User: A proline sits beside a tyrosine in an exposed helical patch of CecR, an HTH-type transcriptional regulator, and this patch is the target for a 73-residue minibinder.

The target sequence is: MHDQDTLNARSRETRDRLIRAGLALFSRHGLDGVRTRQLVDEAGVNQSAIPYHFGGKDGVYAAVLEQVAAHITERLGLPRPAATSPDSARAALQLLMQDFVSALLDSEASAASSLLLAREQLQPTEQFDALYGQLFQPLHETIANLVADIRGQTHGDRDAILRAHAILGQALAFAVAREALLRRLGVQSLSPKDIQNIVQMVGNMAISACS

The starting binder is: MTVEELIEYFKNNKEALKELIEAQYISEDKALEYMKENFGVDKEFFKQFEDELFDDYGDEFFDFLYDDFFKDR

Predicted starting complex, target first:
Amino acid sequence: MHDQDTLNARSRETRDRLIRAGLALFSRHGLDGVRTRQLVDEAGVNQSAIPYHFGGKDGVYAAVLEQVAAHITERLGLPRPAATSPDSARAALQLLMQDFVSALLDSEASAASSLLLAREQLQPTEQFDALYGQLFQPLHETIANLVADIRGQTHGDRDAILRAHAILGQALAFAVAREALLRRLGVQSLSPKDIQNIVQMVGNMAISACS
Amino acid sequence: MTVEELIEYFKNNKEALKELIEAQYISEDKALEYMKENFGVDKEFFKQFEDELFDDYGDEFFDFLYDDFFKDR
């Protein structure tokens, strides 16, 4: 193995460790609540890794958001082709919403991602415009266009946009407003069976919201 | 020379800061060697300088370097 291959692997590992540390810390504390020392300590990397790979913690934060957005868009297959009938739009919407809520619930990293995205909605940073363009806009638009196809509306119809927002809200409640749910269920975390039931419910509720 | 004066030097000398970051990314010993050679500081002074540079001045201080020197590494 060449020395250059080893250095490239270490560099990629260092970036990955910092992004994982950033996801964990920024989701819990927000951008302002995290210091660069905390990031390097959590990641187990030297102090120069942040300026070297990212410039500063704002760069780490941007990279974390980009990776979260890229991961979700890849899992959802966004952008999606236009539906050709109301029946195919129903099937596509159901699958999209099942995939979306699965992407929010299926791991501790998914839970952290959900919190980070929620923080950006509640208190947007300079990174919100990029996050909106990469994830929020294409996701919301895809859902709204499917709603319009199901209901016989034109794309961009205000009613379809509002319904898409409600459909997203139903899914997001399980990921973001989780504390009350866990207390009502008397558990520390959702079981795999709970997650499967939620995935089915969200898919069904998305279709119901189109009627 | 105080730690604060040295930090101010690096704020005003992008090339020196780039060299320090590159040396430290290789290893702590390389960074110390660089600082001894170029500024005559001992290990204890360097440790204090390093802590203050990365903890107290780091976040906004380093953002401008990334686009100029490190973005494509």

How do the two meet?

Model: Around that pair, the target's P51 and Y52, and nearby S48. Binder helix 2 contributes I21, Q24 and Y25, helix 4 brings F54, and helix 5 adds F62, Y66 and F70. At the edge, the binder's D51 and D55 form salt bridges with target R37. All the structures and outcomes here are model predictions, untested by experiment. Each round is compared with the working design, the best so far.

User: Round 1 makes D68->K in binder helix 5. What happens?

Model: It is a predicted loss, and the variant cannot be placed reliably. D68 has no lasting contact with the target, so contacts don't explain this. Reversing its charge may weaken attraction to a site bearing several arginines and a lysine.

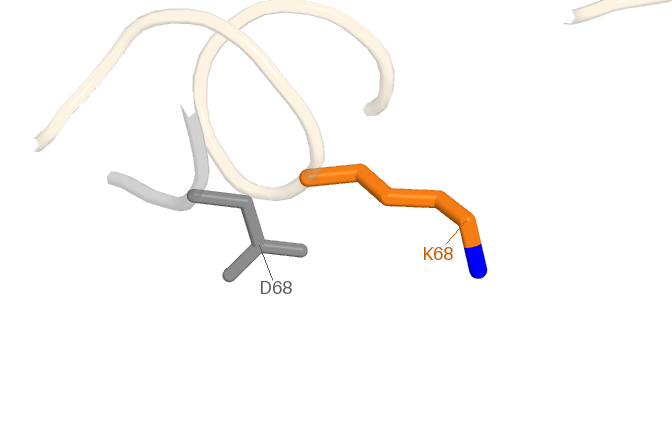
D68->K, with no target residue near enough to draw; close-ups show old side chains in gray, new ones in orange and target residues in blue. Each close-up shows one of several predicted models, with close polar atoms joined by dashes; the discussion ignores those that don't recur across predictions.

User: What about F54->Y with F62->Y in round 2?

Model: The pair is predicted to destabilize the complex, leaving its arrangement uncertain. Both phenylalanines rest on target P51, and binder F54 also lies against Q47 and S48. Added hydroxyls may be hard to accommodate around a nonpolar proline ring.

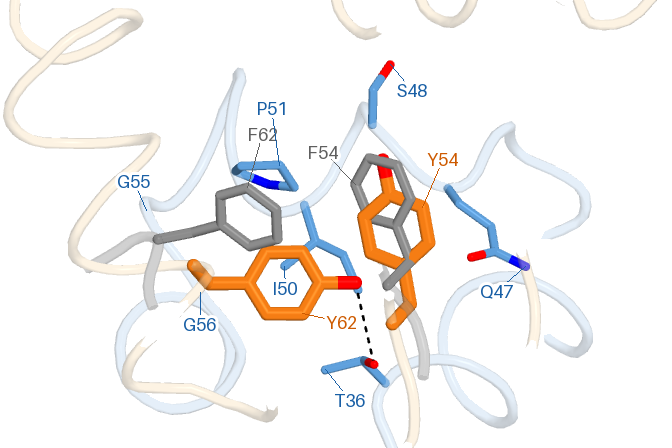
F54->Y and F62->Y near target Q47, S48 and P51.

User: Round 3 combines E50->V in helix 4 with R73->M at the binder's tail.

Model: The prediction is essentially unchanged, so neither is kept. Valine grazes target Q47 as glutamate does, and methionine replaces arginine against target Y52, while binder I21 loses touch with that ring. Neither original charge appears essential.

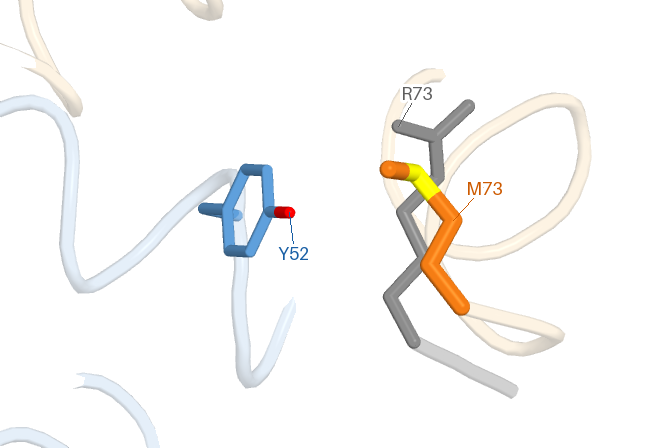
R73->M beside target Y52.

User: And I21->Q, in helix 2, for round 4?

Model: A large predicted loss, with no dependable placement. I21 nestles against the target's S48, P51 and Y52. A polar amide there probably gives up hydrophobic packing without finding hydrogen bonds to compensate.

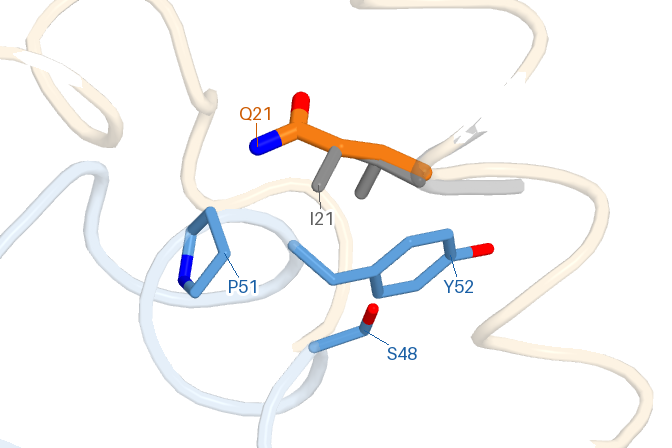
I21->Q overlaid on the earlier pose, with target S48, P51 and Y52.

User: Round 5 pairs I21->V with Y25->F.

Model: The calculation disfavors them, and the docking becomes uncertain. Valine shortens the side chain that reaches target P51 and Y52, while phenylalanine lacks the hydroxyl available for Y25's hydrogen bond to target H53. Either small deletion could be responsible.

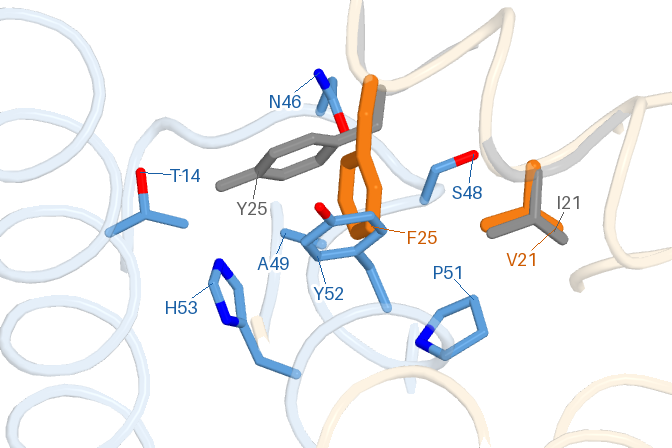
I21->V and Y25->F overlaid on the earlier pose, near target P51, Y52 and H53.

User: How do Y25->Q and E50->V fare in round 6?

Model: They come out about level, and the working design stays. Y25 lies across the target's S48, A49, Y52 and H53; glutamine keeps the Y52 contact and hydrogen-bonds to S48 rather than H53. V50 settles against target Q47, and binder I21 slips off P51. In this combination, at least, position 25 manages without a ring.

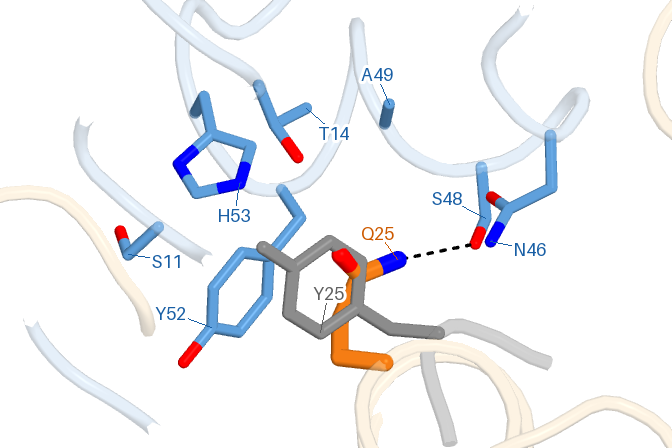
Y25->Q among target S48, A49, Y52 and H53.

User: Round 7 takes E50->V with F54->L.

Model: This is a poorer predicted binder, with no well-defined position. Since E50->V appears in both level rounds, suspicion falls on leucine. It is hydrophobic, but may not cover target Q47, S48 and P51 as the flat ring of binder F54 does.

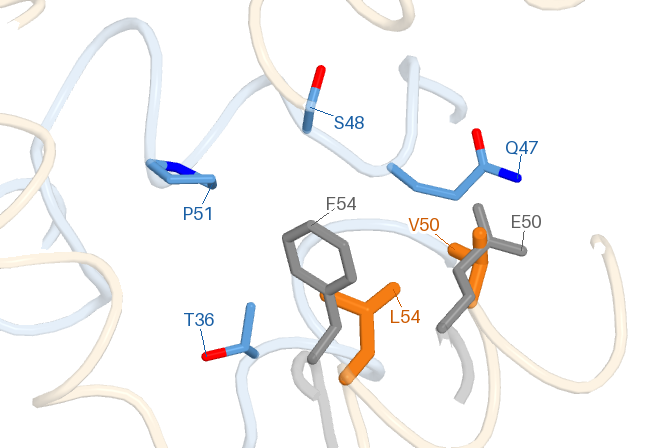
F54->L and E50->V near target Q47, S48 and P51.

User: Round 8 puts two leucines in helix 2, Q24->L and Y25->L.

Model: Together they give a predicted loss and an unresolved interface. Q24 hydrogen-bonds to target S48 and Y25 to target H53. Leucine side chains can do neither, which suggests that this part of the site wants some polarity.

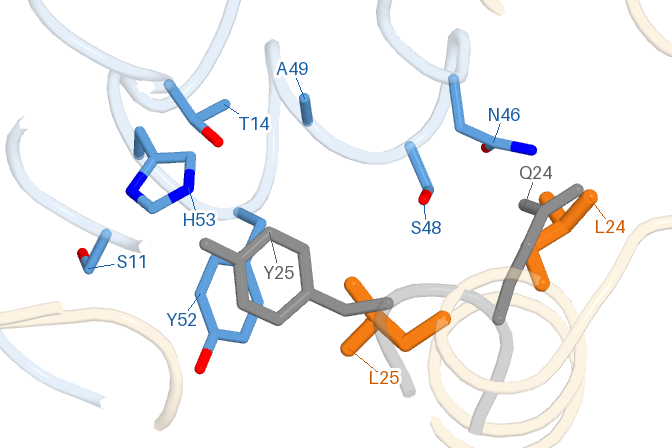
Q24->L and Y25->L near target S48, Y52 and H53.

User: What do Y25->S and F62->M do in round 9?

Model: They are predicted to destabilize the complex severely, and no trustworthy arrangement emerges. Serine is probably too short to reach target Y52 and H53 as tyrosine does, and methionine replaces the ring on target P51 with a flexible chain. Their shares cannot be separated.

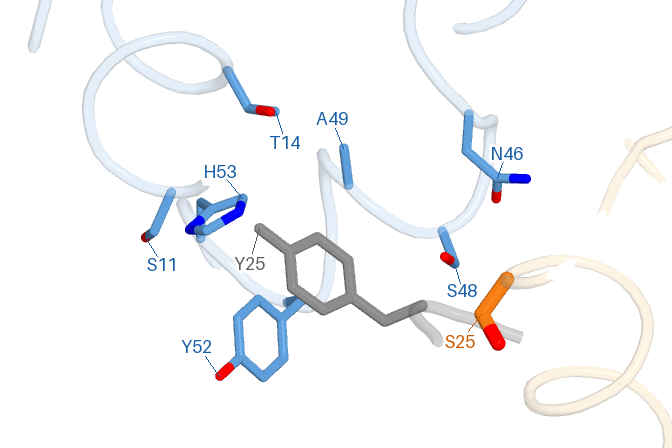
Y25->S near target A49, Y52 and H53.

User: Round 10 has D55->T, in a binder loop, and F62->L.

Model: The result is a predicted loss, with the binder's position in doubt. Threonine cannot reproduce D55's salt bridge to target R37, and leucine offers target P51 no aromatic face. Both are plausible costs.

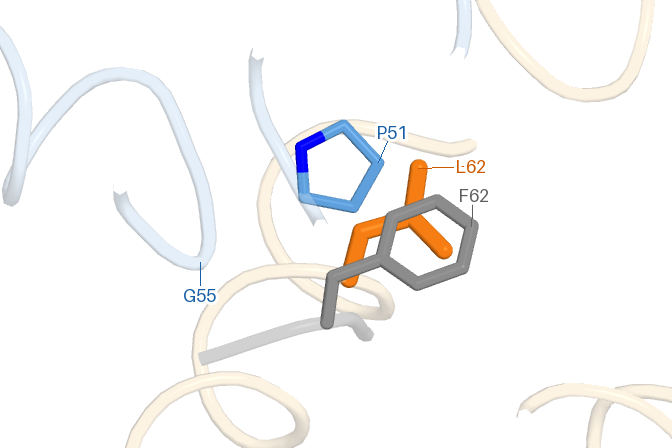
F62->L beside target P51 and G55.

User: And F62->Y by itself in round 11?

Model: It too is disfavored by the calculation and lacks a reliable fit. Here the hydroxyl is the only difference, so the spot beside target P51 seems to suit a plain nonpolar ring. This mutation could account for round 2, leaving the effect of F54->Y unknown.

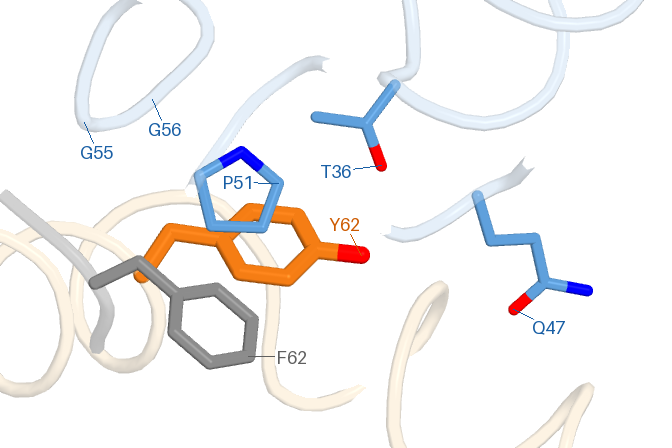
F62->Y near target T36, P51 and G55.

User: Round 12 changes two binder loop residues, D55->N and D59->Y.

Model: That makes a poorer predicted binder, whose docking is unclear. D55 pairs with target R37, and D59 lies against target K57. Asparagine keeps roughly the shape and tyrosine adds bulk, but both remove negative charge beside basic residues, a likely cost.

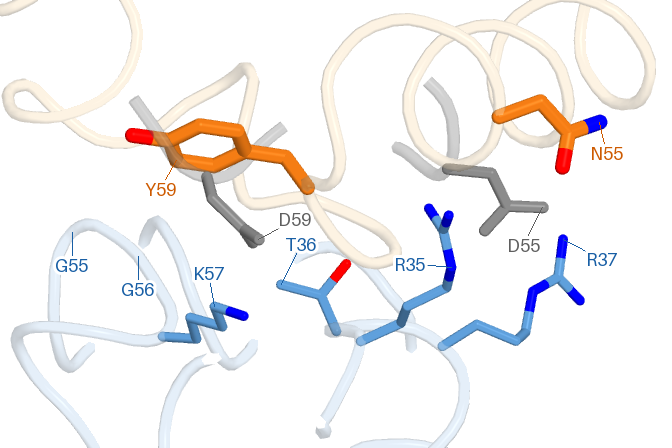
D55->N and D59->Y overlaid on the earlier pose, near target R37 and K57.

User: What of E50->Y and F54->T in round 13?

Model: The calculation disfavors this pair and finds no convincing placement. E50 only brushes target Q47, whereas binder F54 covers Q47, S48 and P51. Small, branched threonine may leave that surface bare, though the new tyrosine could also interfere.

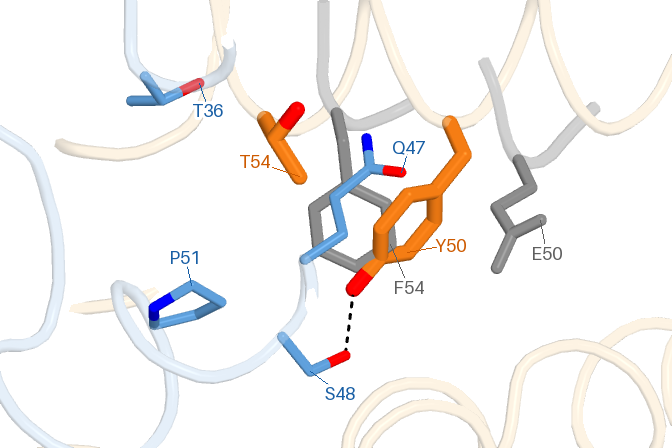
F54->T and E50->Y near target Q47, S48 and P51.

User: Round 14 brings E50->A and, in a binder loop, Y57->D.

Model: This is a predicted gain, and it becomes the working design. Y57 has no persistent partner, but aspartate lies against target R35 and forms a salt bridge with it. A50 still just skims target Q47, and binder D59 leaves target K57. The new charge pair is the likeliest explanation, although the alanine may contribute.

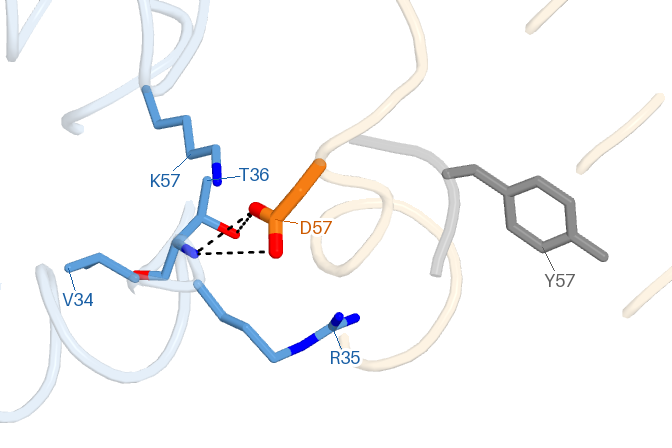
Y57->D with the old binder overlaid on the new pose, near target R35, T36 and K57.

User: From there, round 15 makes D51->E and D57->E.

Model: The predicted loss is large, and the complex is no longer well defined. In the working design, binder D51 pairs with target R37 and hydrogen-bonds to Q47, while D57 pairs with R35. Glutamate preserves charge but adds a methylene, so reach apparently matters at one or both positions.

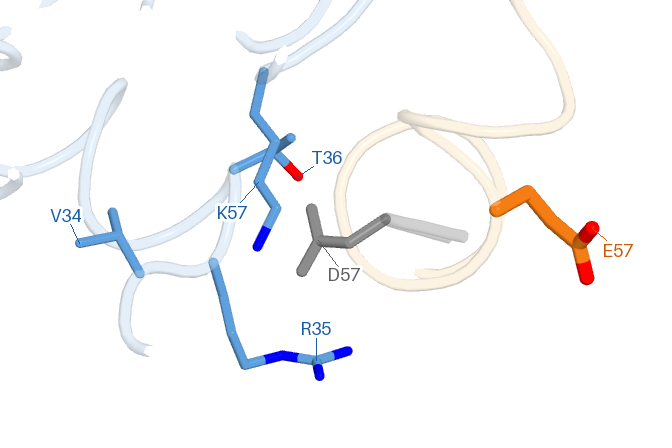
D57->E overlaid on the earlier pose, near target R35 and T36.

User: Round 16 tries E28->Y in helix 3 and D51->G in helix 4.

Model: It is a much poorer predicted binder, with no credible pose. E28 has only a glancing contact with target N46. Glycine removes D51's links to target R37 and Q47 and may loosen the helix, but the bulky tyrosine cannot be excluded as a cause.

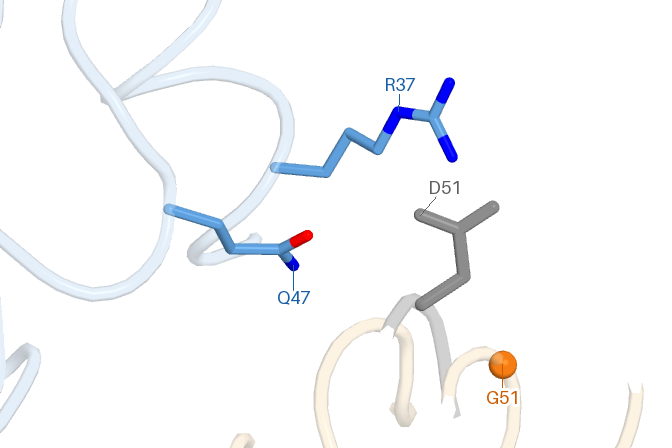
D51->G beside target R37 and Q47.

User: What does Q24->H do in round 17?

Model: It is predicted to stabilize the complex and is carried forward. In the working design, Q24 touches target S48 and makes a backbone hydrogen bond with N46. Histidine keeps that bond, spreads over N46, Q47 and S48, and hydrogen-bonds to S48. Binder Y25 gains a backbone bond with N46, while binder D63 loses its bond to target G56. A flat, polar ring seems to supply packing and hydrogen bonding together.

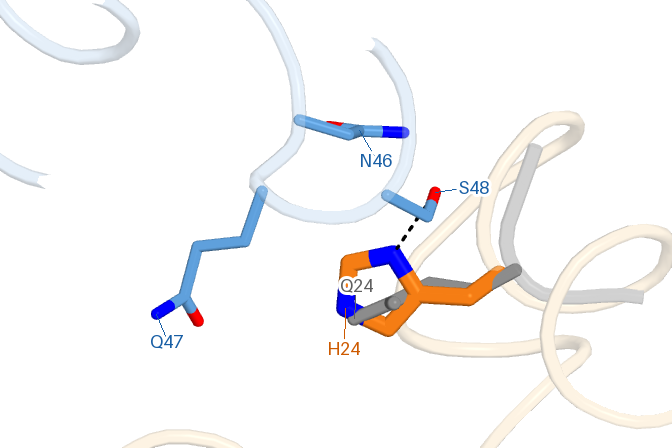
Q24->H against target N46, Q47 and S48.

User: Round 18 makes V3->I in helix 1 and L65->V in helix 5.

Model: The calculation favors the pair, and both join the working design. Neither position keeps contact with the target before or after, so the interface offers no explanation. A change in the binder's own packing is possible.

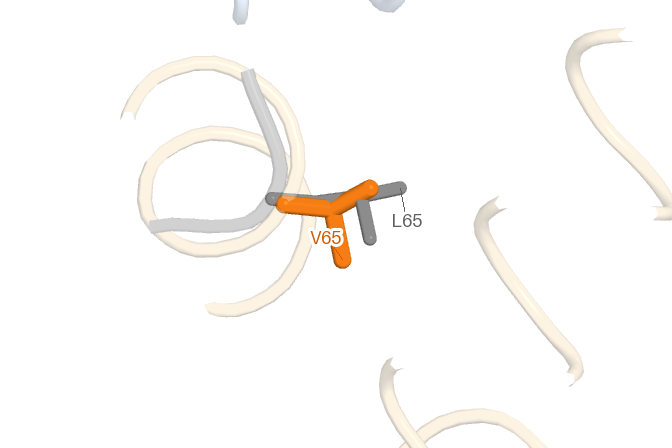
L65->V, with no target residue close enough to be drawn.

User: Which design comes out best overall?

Model: The one from round 18, carrying V3->I, Q24->H, E50->A, Y57->D and L65->V. It is a far better predicted binder than the start, and its interface is modelled with confidence.

Its sequence is: MTIEELIEYFKNNKEALKELIEAHYISEDKALEYMKENFGVDKEFFKQFADELFDDDGDEFFDFVYDDFFKDR

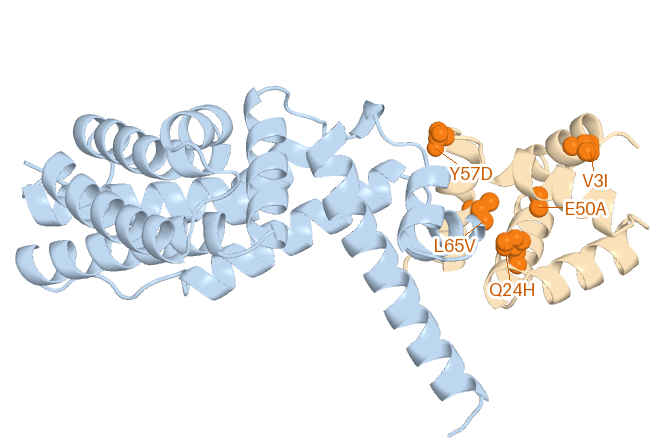
The final complex, with the target pale blue, the binder pale orange and side chains that differ from the start as orange spheres.

User: So what does this target want from a binder?

Model: The predictions favor nonpolar cover for the target's P51 and Y52, supplied by binder I21, F54, F62 and F70. Binder Y66 extends this cover along target Y52 to G55, though neither it nor F70 is varied here.

Around target N46, S48 and H53, they favor side chains that both pack and hydrogen-bond. Histidine beats glutamine at binder position 24. Y25 ends up hydrogen-bonded to target S11 and H53, and glutamine there is tolerated alongside E50->V.

At the basic edge, they favor aspartates: binder D55 pairs with target R37, and D57 pairs with R35 while hydrogen-bonding to T36. Binder D51 is not among the final contacts, but both variants that replace it fare much worse. Positions 50 and 73 look more permissive.

The clearest things to avoid, each seen alone, are glutamine at binder position 21, tyrosine at 62 and lysine at 68. Less certainly, because the evidence comes from paired mutations, the predictions also disfavor shrinking the binder's F54 or F62, and neutralizing or lengthening the aspartates that face the target's arginines.